The target was diphthamide biosynthesis protein 3 from Caenorhabditis elegans.

Target sequence: MSVFHDEVEIEDFEFDEEKDVYHYPCPCGDRFEIPREMLEMGEDVAQCPSCSLLIRVIYDPEDFVKLETISTSKPIAEPV

Starting antibody Fv, numbered sequentially along each chain: VH: QVQLVQSGAEVKKPGASVKVSCKGSGYTFAEGLMHWVRQAPGQRLEWIGEILPLYDISKYNQKFKGRVTLTVDISASTAYMELSSLRSEDTAVYYCARPQRESPYGPSFLIWGQGTLVTVSS VL: DVVMTQSPLSLPVTPGEPASISCRSSQSVVSYYGDNYLNWYLQKPGQSPQLLIYGASNRASGVPDRFSGSGSGTDFTLKISRVEAEDVGVYYCMQHLRGRLTFGQGTKVEIK

Folding the sequences together gives this model.
């Protein structure tokens, strides 16, 4: 069972340049994580590796464009 | 520094209940995931469940579902594990544990309470 | 559930010789940011378990450098470069990715 903790601007995440992953503190004591590659693919959910909490990531998709992974005709999916 | 201090040893009869406490210090208790684990004599460590205090969300090992209840008292920075309908095979050392990191980018690890021996004997 | 399998389950050693313990998980225990959610514990006779290695390869504070961990994903190894008498006990691997903690069967290390 997954629970959204918050919606957070990508600018408020810390970026790990070595691992190429954004992370943000989780109330459980771990960190929410989302790889840059997933942002480039249009994903907007960061997951905590220790618990079931989620964060909705708010970002401008144009900041994360990757030519071989661009989906130019996909409709915006609604949250489930 | 983060510390987890558990209540003292308990001796119980079959059919009774036991409530073990775990007091956390050195961190914001509401924001800590808390695991409970036990080890019966001569056996491997066994996960009982976990609780996320801020949302009062618990998950249980199916083996104990219906007999175990995890609760917290955030104002006292204390987690509780209550196990009911005790049997002799519930004799074990019970531990609380929580995740910790040395740095924002470092690997996570668990820190543990000192353990609470619960003995169930007729 | 993630099943943790250790080998060997019993490991008699001569003091001064190396020892190696294997731990295999049924699923990957790596987070997106590349951390292995894999710990090693030593339980000495009559004592509580103590942390040796976390994140697959990081020695916990106070652990001698004769202990080392390696591996990633599903295959992990604990090595002791030269076993000492004080290293006797049962060694456990444990994973803690995405909830439910699971532990290996244990490897009993003893002096032969």
């Amino acid at each position: 069972m997954s629970v959204f903790h918050d919606e957070v601007e990508i600018e408020d995440f810390e970026f790990d340049e070595e691992k190429d992953v954004y992370h943000y503190p989780c109330p459980c004591g771990d960190r929410f994580e989302i790889p840059r590659e997933m942002l480039e693919m249009g994903e907007d959910v960061a997951q905590c590796p220790s618990c079931s909490l989620l964060i909705r990531v708010i970002y401008d998709p144009e900041d994360f464009v990757k030519l071989e992974t661009i989906s130019t005709s996909k409709p915006i999916a609604e949250p489930v | 520094q983060v510390q987890l201090v558990q209540s003292g040893a308990e001796v119980k009869k079959p059919g009774a209940s036991v409530k073990v406490s775990c007091k956390g210090s050195g961190y914001t208790f509401a924001e800590g995931l808390m695991h409970w684990v036990r080890q019966a004599p001569g056996q491997r460590l066994e996960w009982i469940g976990e609780i996320l205090p801020l949302y009062d969300i618990s998950k249980y090992n199916q083996k104990f579902k219906g007999r175990v209840t995890l609760t917290v008292d955030i104002s006292a920075s204390t987690a509780y594990m209550e196990l009911s309908s005790l049997r002799s095979e519930d004799t074990a050392v019970y531990y609380c544990a929580r995740p910790q990191r040395e740095s924002p980018y470092g690997p996570s690890f668990l820190i543990w309470g000192q353990g609470t021996l619960v003995t169930v004997s007729s | 559930d993630v099943v943790m399998t250790q080998s060997p389950l019993s490991l008699p050693v001569t003091p001064g010789e190396p020892a190696s313990i294997s731990c295999r998980s049924s699923q990957s225990v790596v987070s997106y940011y590349g951390d292995n959610y894999l710990n090693w514990y030593l339980q000495k006779p009559g004592q509580s378990p103590q942390l040796l290695i976390y994140g697959a390869s990081n020695r916990a504070s106070g652990v001698p450098d004769r202990f080392s961990g390696s591996g990633s994903g599903t295959d992990f190894t604990l090595k002791i470069s030269r076993v000492e008498a004080e290293d006797v006990g049962v060694y456990y691997c444990m994973q803690h990715l995405r909830g439910r903690l699971t532990f290996g069967q244990g490897t009993k290390v003893e002096i032969k």

All structures and binding changes described here were predicted by computation, not observed in experiments.

Mutant 1, heavy-chain Y55->I + light-chain S31->R, came out behind the starting baseline in the prediction. Heavy-chain Y55 had hydrogen-bonded to target H5 and rested against L53, while light-chain S31 touched target P49. The mutant could not be placed reliably, so a missing ring or an oversized arginine remained only possible causes.

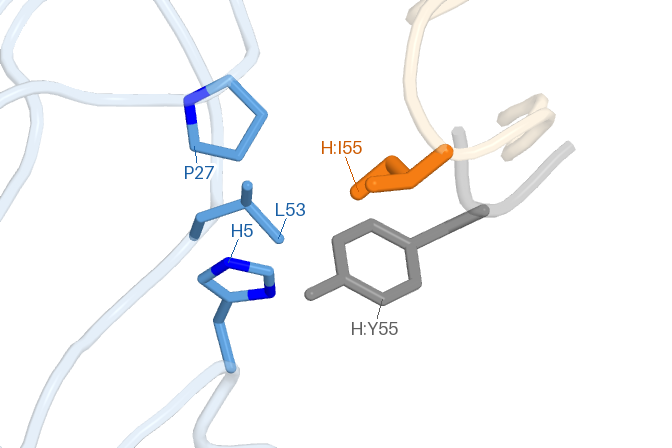
Heavy-chain Y55->I beside target H5, P27 and L53, with the old side chain gray, the new one orange and target residues blue. Here and below, any dashes link polar atoms that lie close in one sampled model; only those that persist from model to model count as bonds in the text.

Mutant 2, heavy-chain L33->V + light-chain G34->W, was predicted to be tolerated, without gain. The shorter valine still touched target C28 but lost the backbone bond to it and the contact with S50. Tryptophan reached target K19, where glycine had no steady partner, perhaps compensating. The baseline stayed.

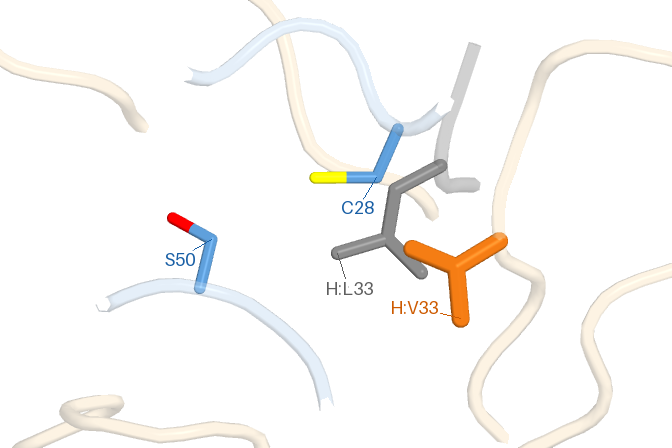
Heavy-chain L33->V beside target C28 and S50.

For mutant 3, heavy-chain L33->V + heavy-chain P104->W, the predicted effect was probably negative. The proline's backbone had hydrogen-bonded to target R31; the new contacts were uncertain. Since valine had been tolerated in mutant 2, suspicion fell on exchanging a loop-stiffening proline for bulky tryptophan.

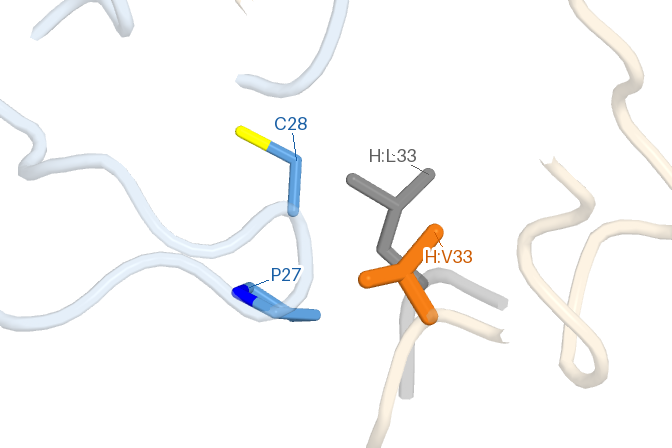
Heavy-chain L33->V near target P27 and C28, with the old binder laid onto the new pose.

Mutant 4, heavy-chain Y105->L + heavy-chain S108->T, left predicted affinity about level and was not kept. Leucine gave up the tyrosine's packing against target H23 and only grazed E14 and R31. Threonine gained a hydrogen bond to the target D30 carboxylate, which may have balanced the loss.

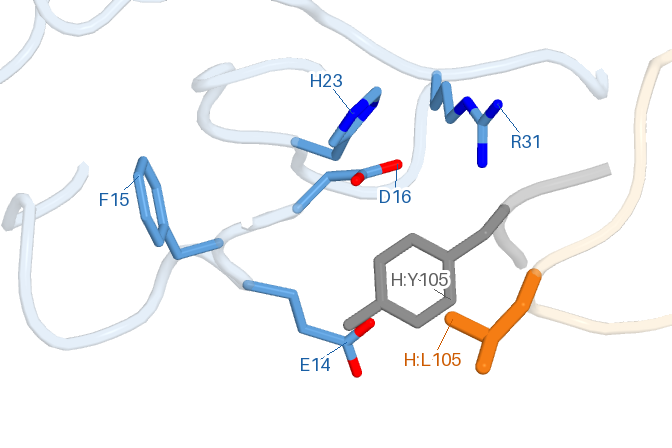
Heavy-chain Y105->L with target E14, F15, D16, H23 and R31.

Mutant 5, heavy-chain L33->F + light-chain Y32->I, was predicted to be damaging. The leucine had fitted against target C28 and S50, and the tyrosine had covered target E33, P35 and M38. No dependable pose emerged, but phenylalanine may have crowded the first site, or isoleucine covered too little of the second.

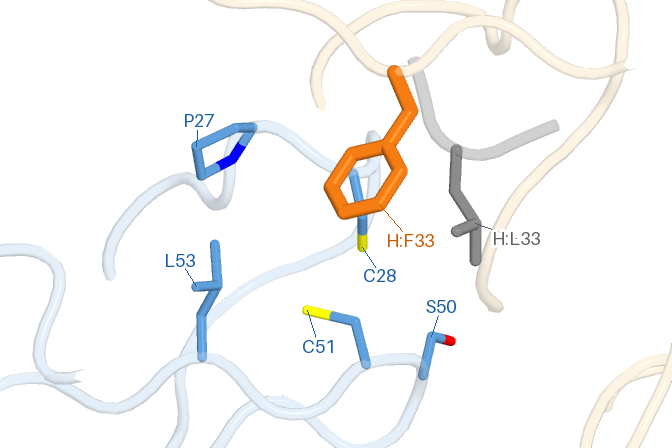
Heavy-chain L33->F among target P27, C28, S50, C51 and L53.

In mutant 6, heavy-chain L33->M + I57->L + R101->H + P104->E, the predicted effect was roughly neutral. Histidine traded the arginine's salt bridge with target D30 for a hydrogen bond to the C28 backbone. In a shifted pose, methionine met target C51, leucine retained target V3, and glutamate found no steady partner. The salt bridge thus seemed replaceable here, but the baseline stood.

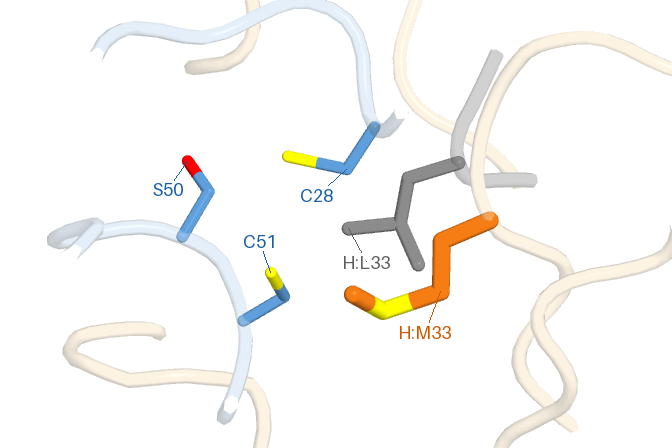
Heavy-chain L33->M beside target C28, S50 and C51.

Mutant 7, heavy-chain Y55->F + light-chain Y32->W + R98->D + R100->S, came out about even in the prediction and was set aside. Phenylalanine, lacking a hydroxyl, lost the bond to target H5 and lay against F4 and P27. Tryptophan spread onto target I34 and Q47, aspartate added a backbone hydrogen bond with target S52, and serine made no steady contact. The broader coverage brought no net benefit.

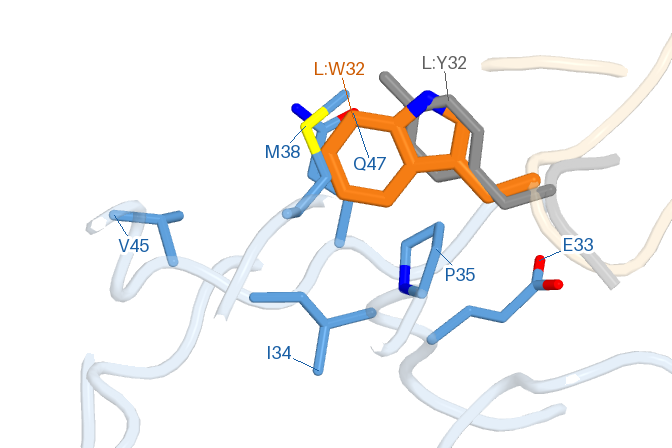
Light-chain Y32->W with target E33, I34, P35, M38, V45 and Q47.

With mutant 8, heavy-chain E50->Y + I57->L + light-chain Y32->K + G99->S, predicted affinity fell sharply. Heavy-chain E50 had brushed target S50, and light-chain G99 had bonded to that residue's backbone, so larger side chains may not have fitted there. Lysine also removed the ring lying over target P35. The new pose was too uncertain to test either explanation.

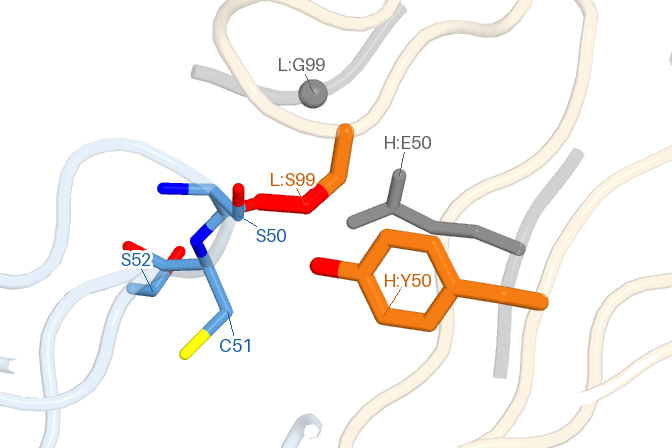
Light-chain G99->S and heavy-chain E50->Y around target S50, C51 and S52.

Mutant 9, heavy-chain Y55->F + light-chain L97->Y, came out far ahead in the prediction and became the baseline. Phenylalanine lay against target H5 and P27, and tyrosine took over the leucine's contact with target P49. The pose shifted: heavy-chain E50 gained hydrogen bonds to target S52, while backbone bonds to target P27 and C28 disappeared. Aromatic faces pack well against proline rings, and Y55->F had appeared in mutant 7 without net gain, so light-chain Y97 was the likelier contributor, though it was not tested alone.

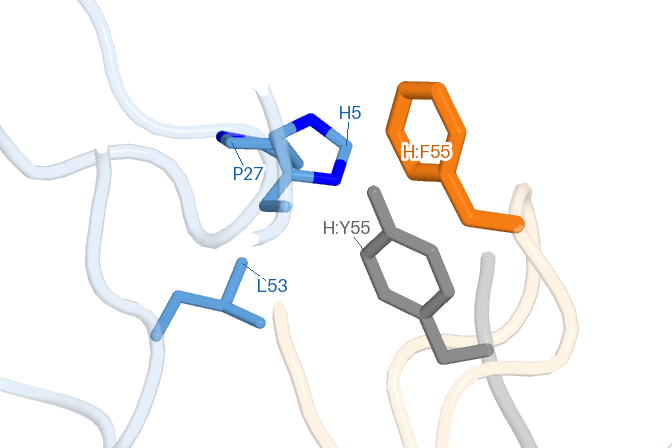
Heavy-chain Y55->F beside target H5, P27 and L53.

Mutant 10, heavy-chain L33->T + R101->Y + light-chain Y37->R + Y97->M, had a strongly negative predicted effect. In the baseline, heavy-chain R101 and light-chain Y37 both bonded to target D30, the two light-chain tyrosines touched target P49, and the leucine met target C51. Disturbing these together plausibly undermined the interface, although no trustworthy structure showed how.

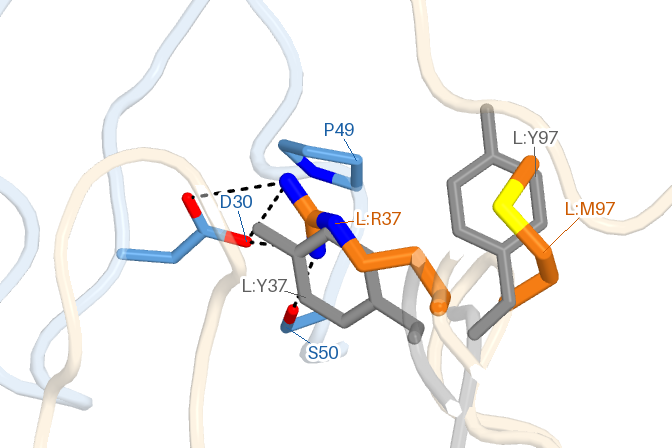
Light-chain Y37->R + Y97->M near target D30, P49 and S50, with the old binder laid onto the new pose.

Mutant 11, heavy-chain G32->F + L33->W + light-chain H96->L + R98->L, was predicted to be very damaging. Phenylalanine found no steady partner, and tryptophan touched target C28 instead of C51. Light-chain position 96 remained marginal, while 98 lost its hydrogen bond to target Q47. Heavy-chain E50 also lost its bonds to target S52, perhaps because the added bulk displaced neighboring loops.

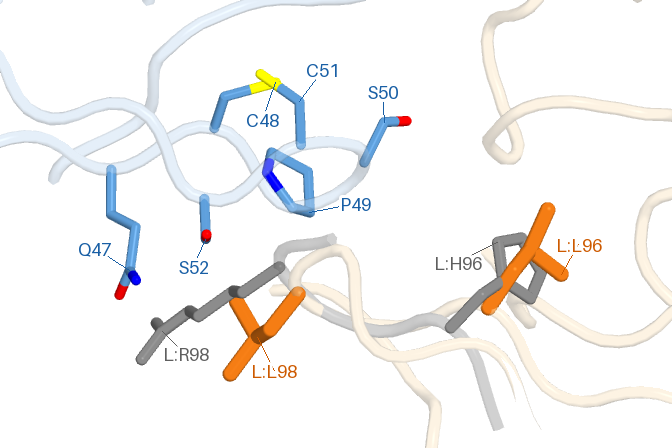
Light-chain R98->L + H96->L with target Q47, C48, P49, S50, C51 and S52.

Mutant 12, heavy-chain L33->V + Y105->Q + light-chain Y33->W + Y37->L, finished far behind in the prediction. Heavy-chain Y105 had leaned on target D30 and R31, and light-chain Y33 on a largely charged patch including target K19 and E33. The new contacts could not be resolved, but leucine had no hydroxyl to preserve the bond from light-chain Y37 to target D30, one possible cost.

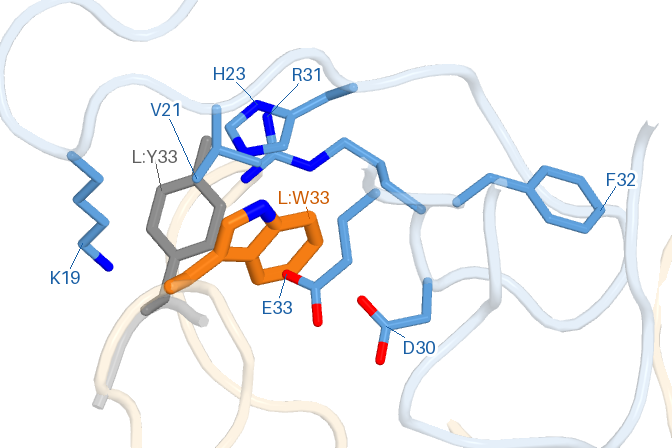
Light-chain Y33->W among target K19, V21, H23, D30, R31, F32 and E33.

For mutant 13, heavy-chain E102->D + L110->V + light-chain Y32->W + Y97->L, predicted affinity fell steeply. Neither heavy-chain position made steady contact, tryptophan again reached target I34 and Q47, and leucine still touched target P49. However, the original backbone bonds to target P27 and C28 returned, while the heavy-chain E50 bonds to target S52 and the salt bridge to target D30 vanished. This partial reversal of mutant 9 suggested that a ring at light-chain 97 supported the more favorable arrangement.

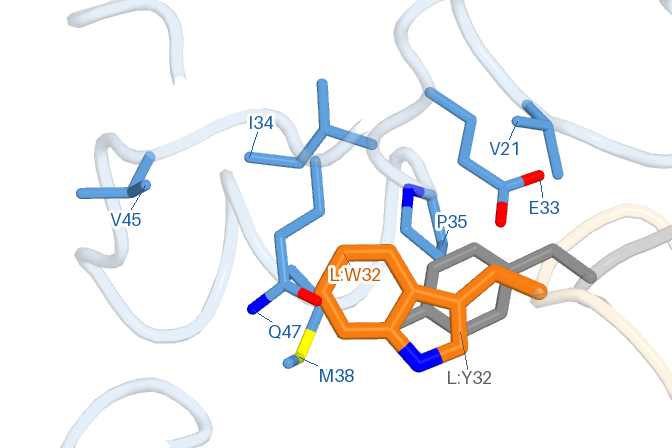
Light-chain Y32->W with target V21, E33, I34, P35, M38, V45 and Q47.

Mutant 14, heavy-chain P104->R + light-chain Y32->F + Y33->S + R98->G, was predicted to be slightly advantageous and became the baseline. Serine replaced the tyrosine's broad packing with hydrogen bonds to target K19, H23 and E33, plausibly suiting that polar patch. Phenylalanine kept its predecessor's contacts and added target M38 and Q47. Glycine preserved the backbone bond to target P49, while light-chain Y97 took over bonding to target Q47. The new arginine had no steady partner, and no single mutation could be credited.

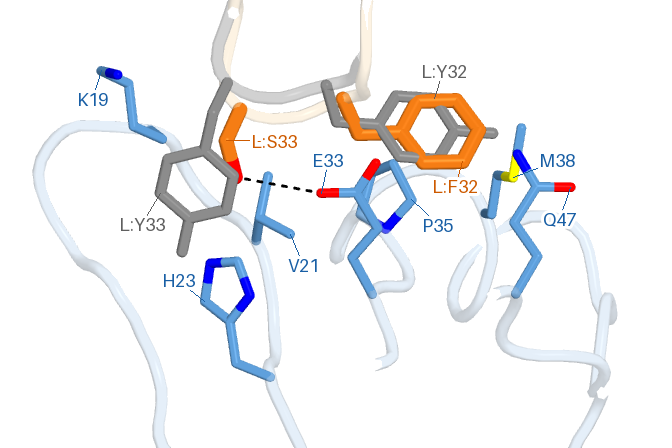
Light-chain Y33->S + Y32->F with target K19, V21, H23, E33, P35, M38 and Q47.

With mutant 15, heavy-chain P53->V + F55->Y + Q100->D + light-chain Y97->F, predicted affinity rose, and all the mutations were kept. Tyrosine retained the packing against target H5 and P27. Phenylalanine lost the bond to target Q47 but stayed on P49, suggesting that the ring mattered more than the hydroxyl. Valine and aspartate made no steady contact, so the mutated residues' own contacts did not explain the gain. Loop adjustments might have, since heavy-chain L52 gained contact with target P27, and heavy-chain Y105 and G106 with target D30.

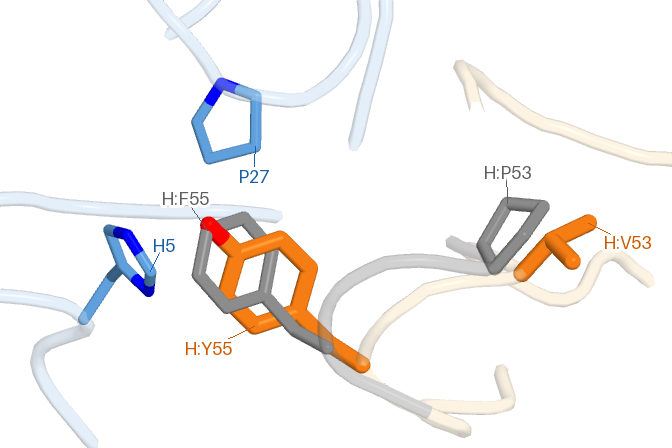
Heavy-chain F55->Y + P53->V near target H5 and P27.

Mutant 15 was the best design overall, far ahead of the start in the prediction. It carried heavy-chain P53->V + Q100->D + P104->R and light-chain Y32->F + Y33->S + L97->F + R98->G, and its interface was modelled with confidence.

Final design: VH: QVQLVQSGAEVKKPGASVKVSCKGSGYTFAEGLMHWVRQAPGQRLEWIGEILVLYDISKYNQKFKGRVTLTVDISASTAYMELSSLRSEDTAVYYCARPDRESRYGPSFLIWGQGTLVTVSS VL: DVVMTQSPLSLPVTPGEPASISCRSSQSVVSFSGDNYLNWYLQKPGQSPQLLIYGASNRASGVPDRFSGSGSGTDFTLKISRVEAEDVGVYYCMQHFGGRLTFGQGTKVEIK

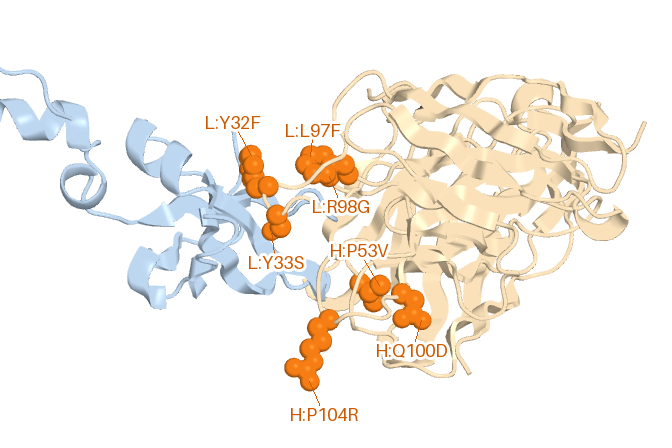
The whole final complex, with the target pale blue, the binder pale orange and side chains that differ from the start as orange spheres.

The predictions favored a binder that enclosed target P49 and S50, with an aromatic ring at light-chain 97, tyrosine at 37 and backbone hydrogen bonds from glycines at 98 and 99. Target D30 was served by donors: light-chain Y37, heavy-chain R101 and the heavy-chain G106 backbone. Around target E33, the favored pairing was phenylalanine at light-chain 32, covering target V21, P35 and M38, with a small polar serine beside it. Near target P27 and C28, leucines at heavy-chain 33 and 52 supplied packing, along with tyrosine or phenylalanine at 55.

Because mutations always came in groups, the warnings were tentative. The predictions argued against large rings at heavy-chain 32, 33 or 50, against replacing light-chain Y37, and against non-aromatic residues at light-chain 32 and 97 or heavy-chain 55.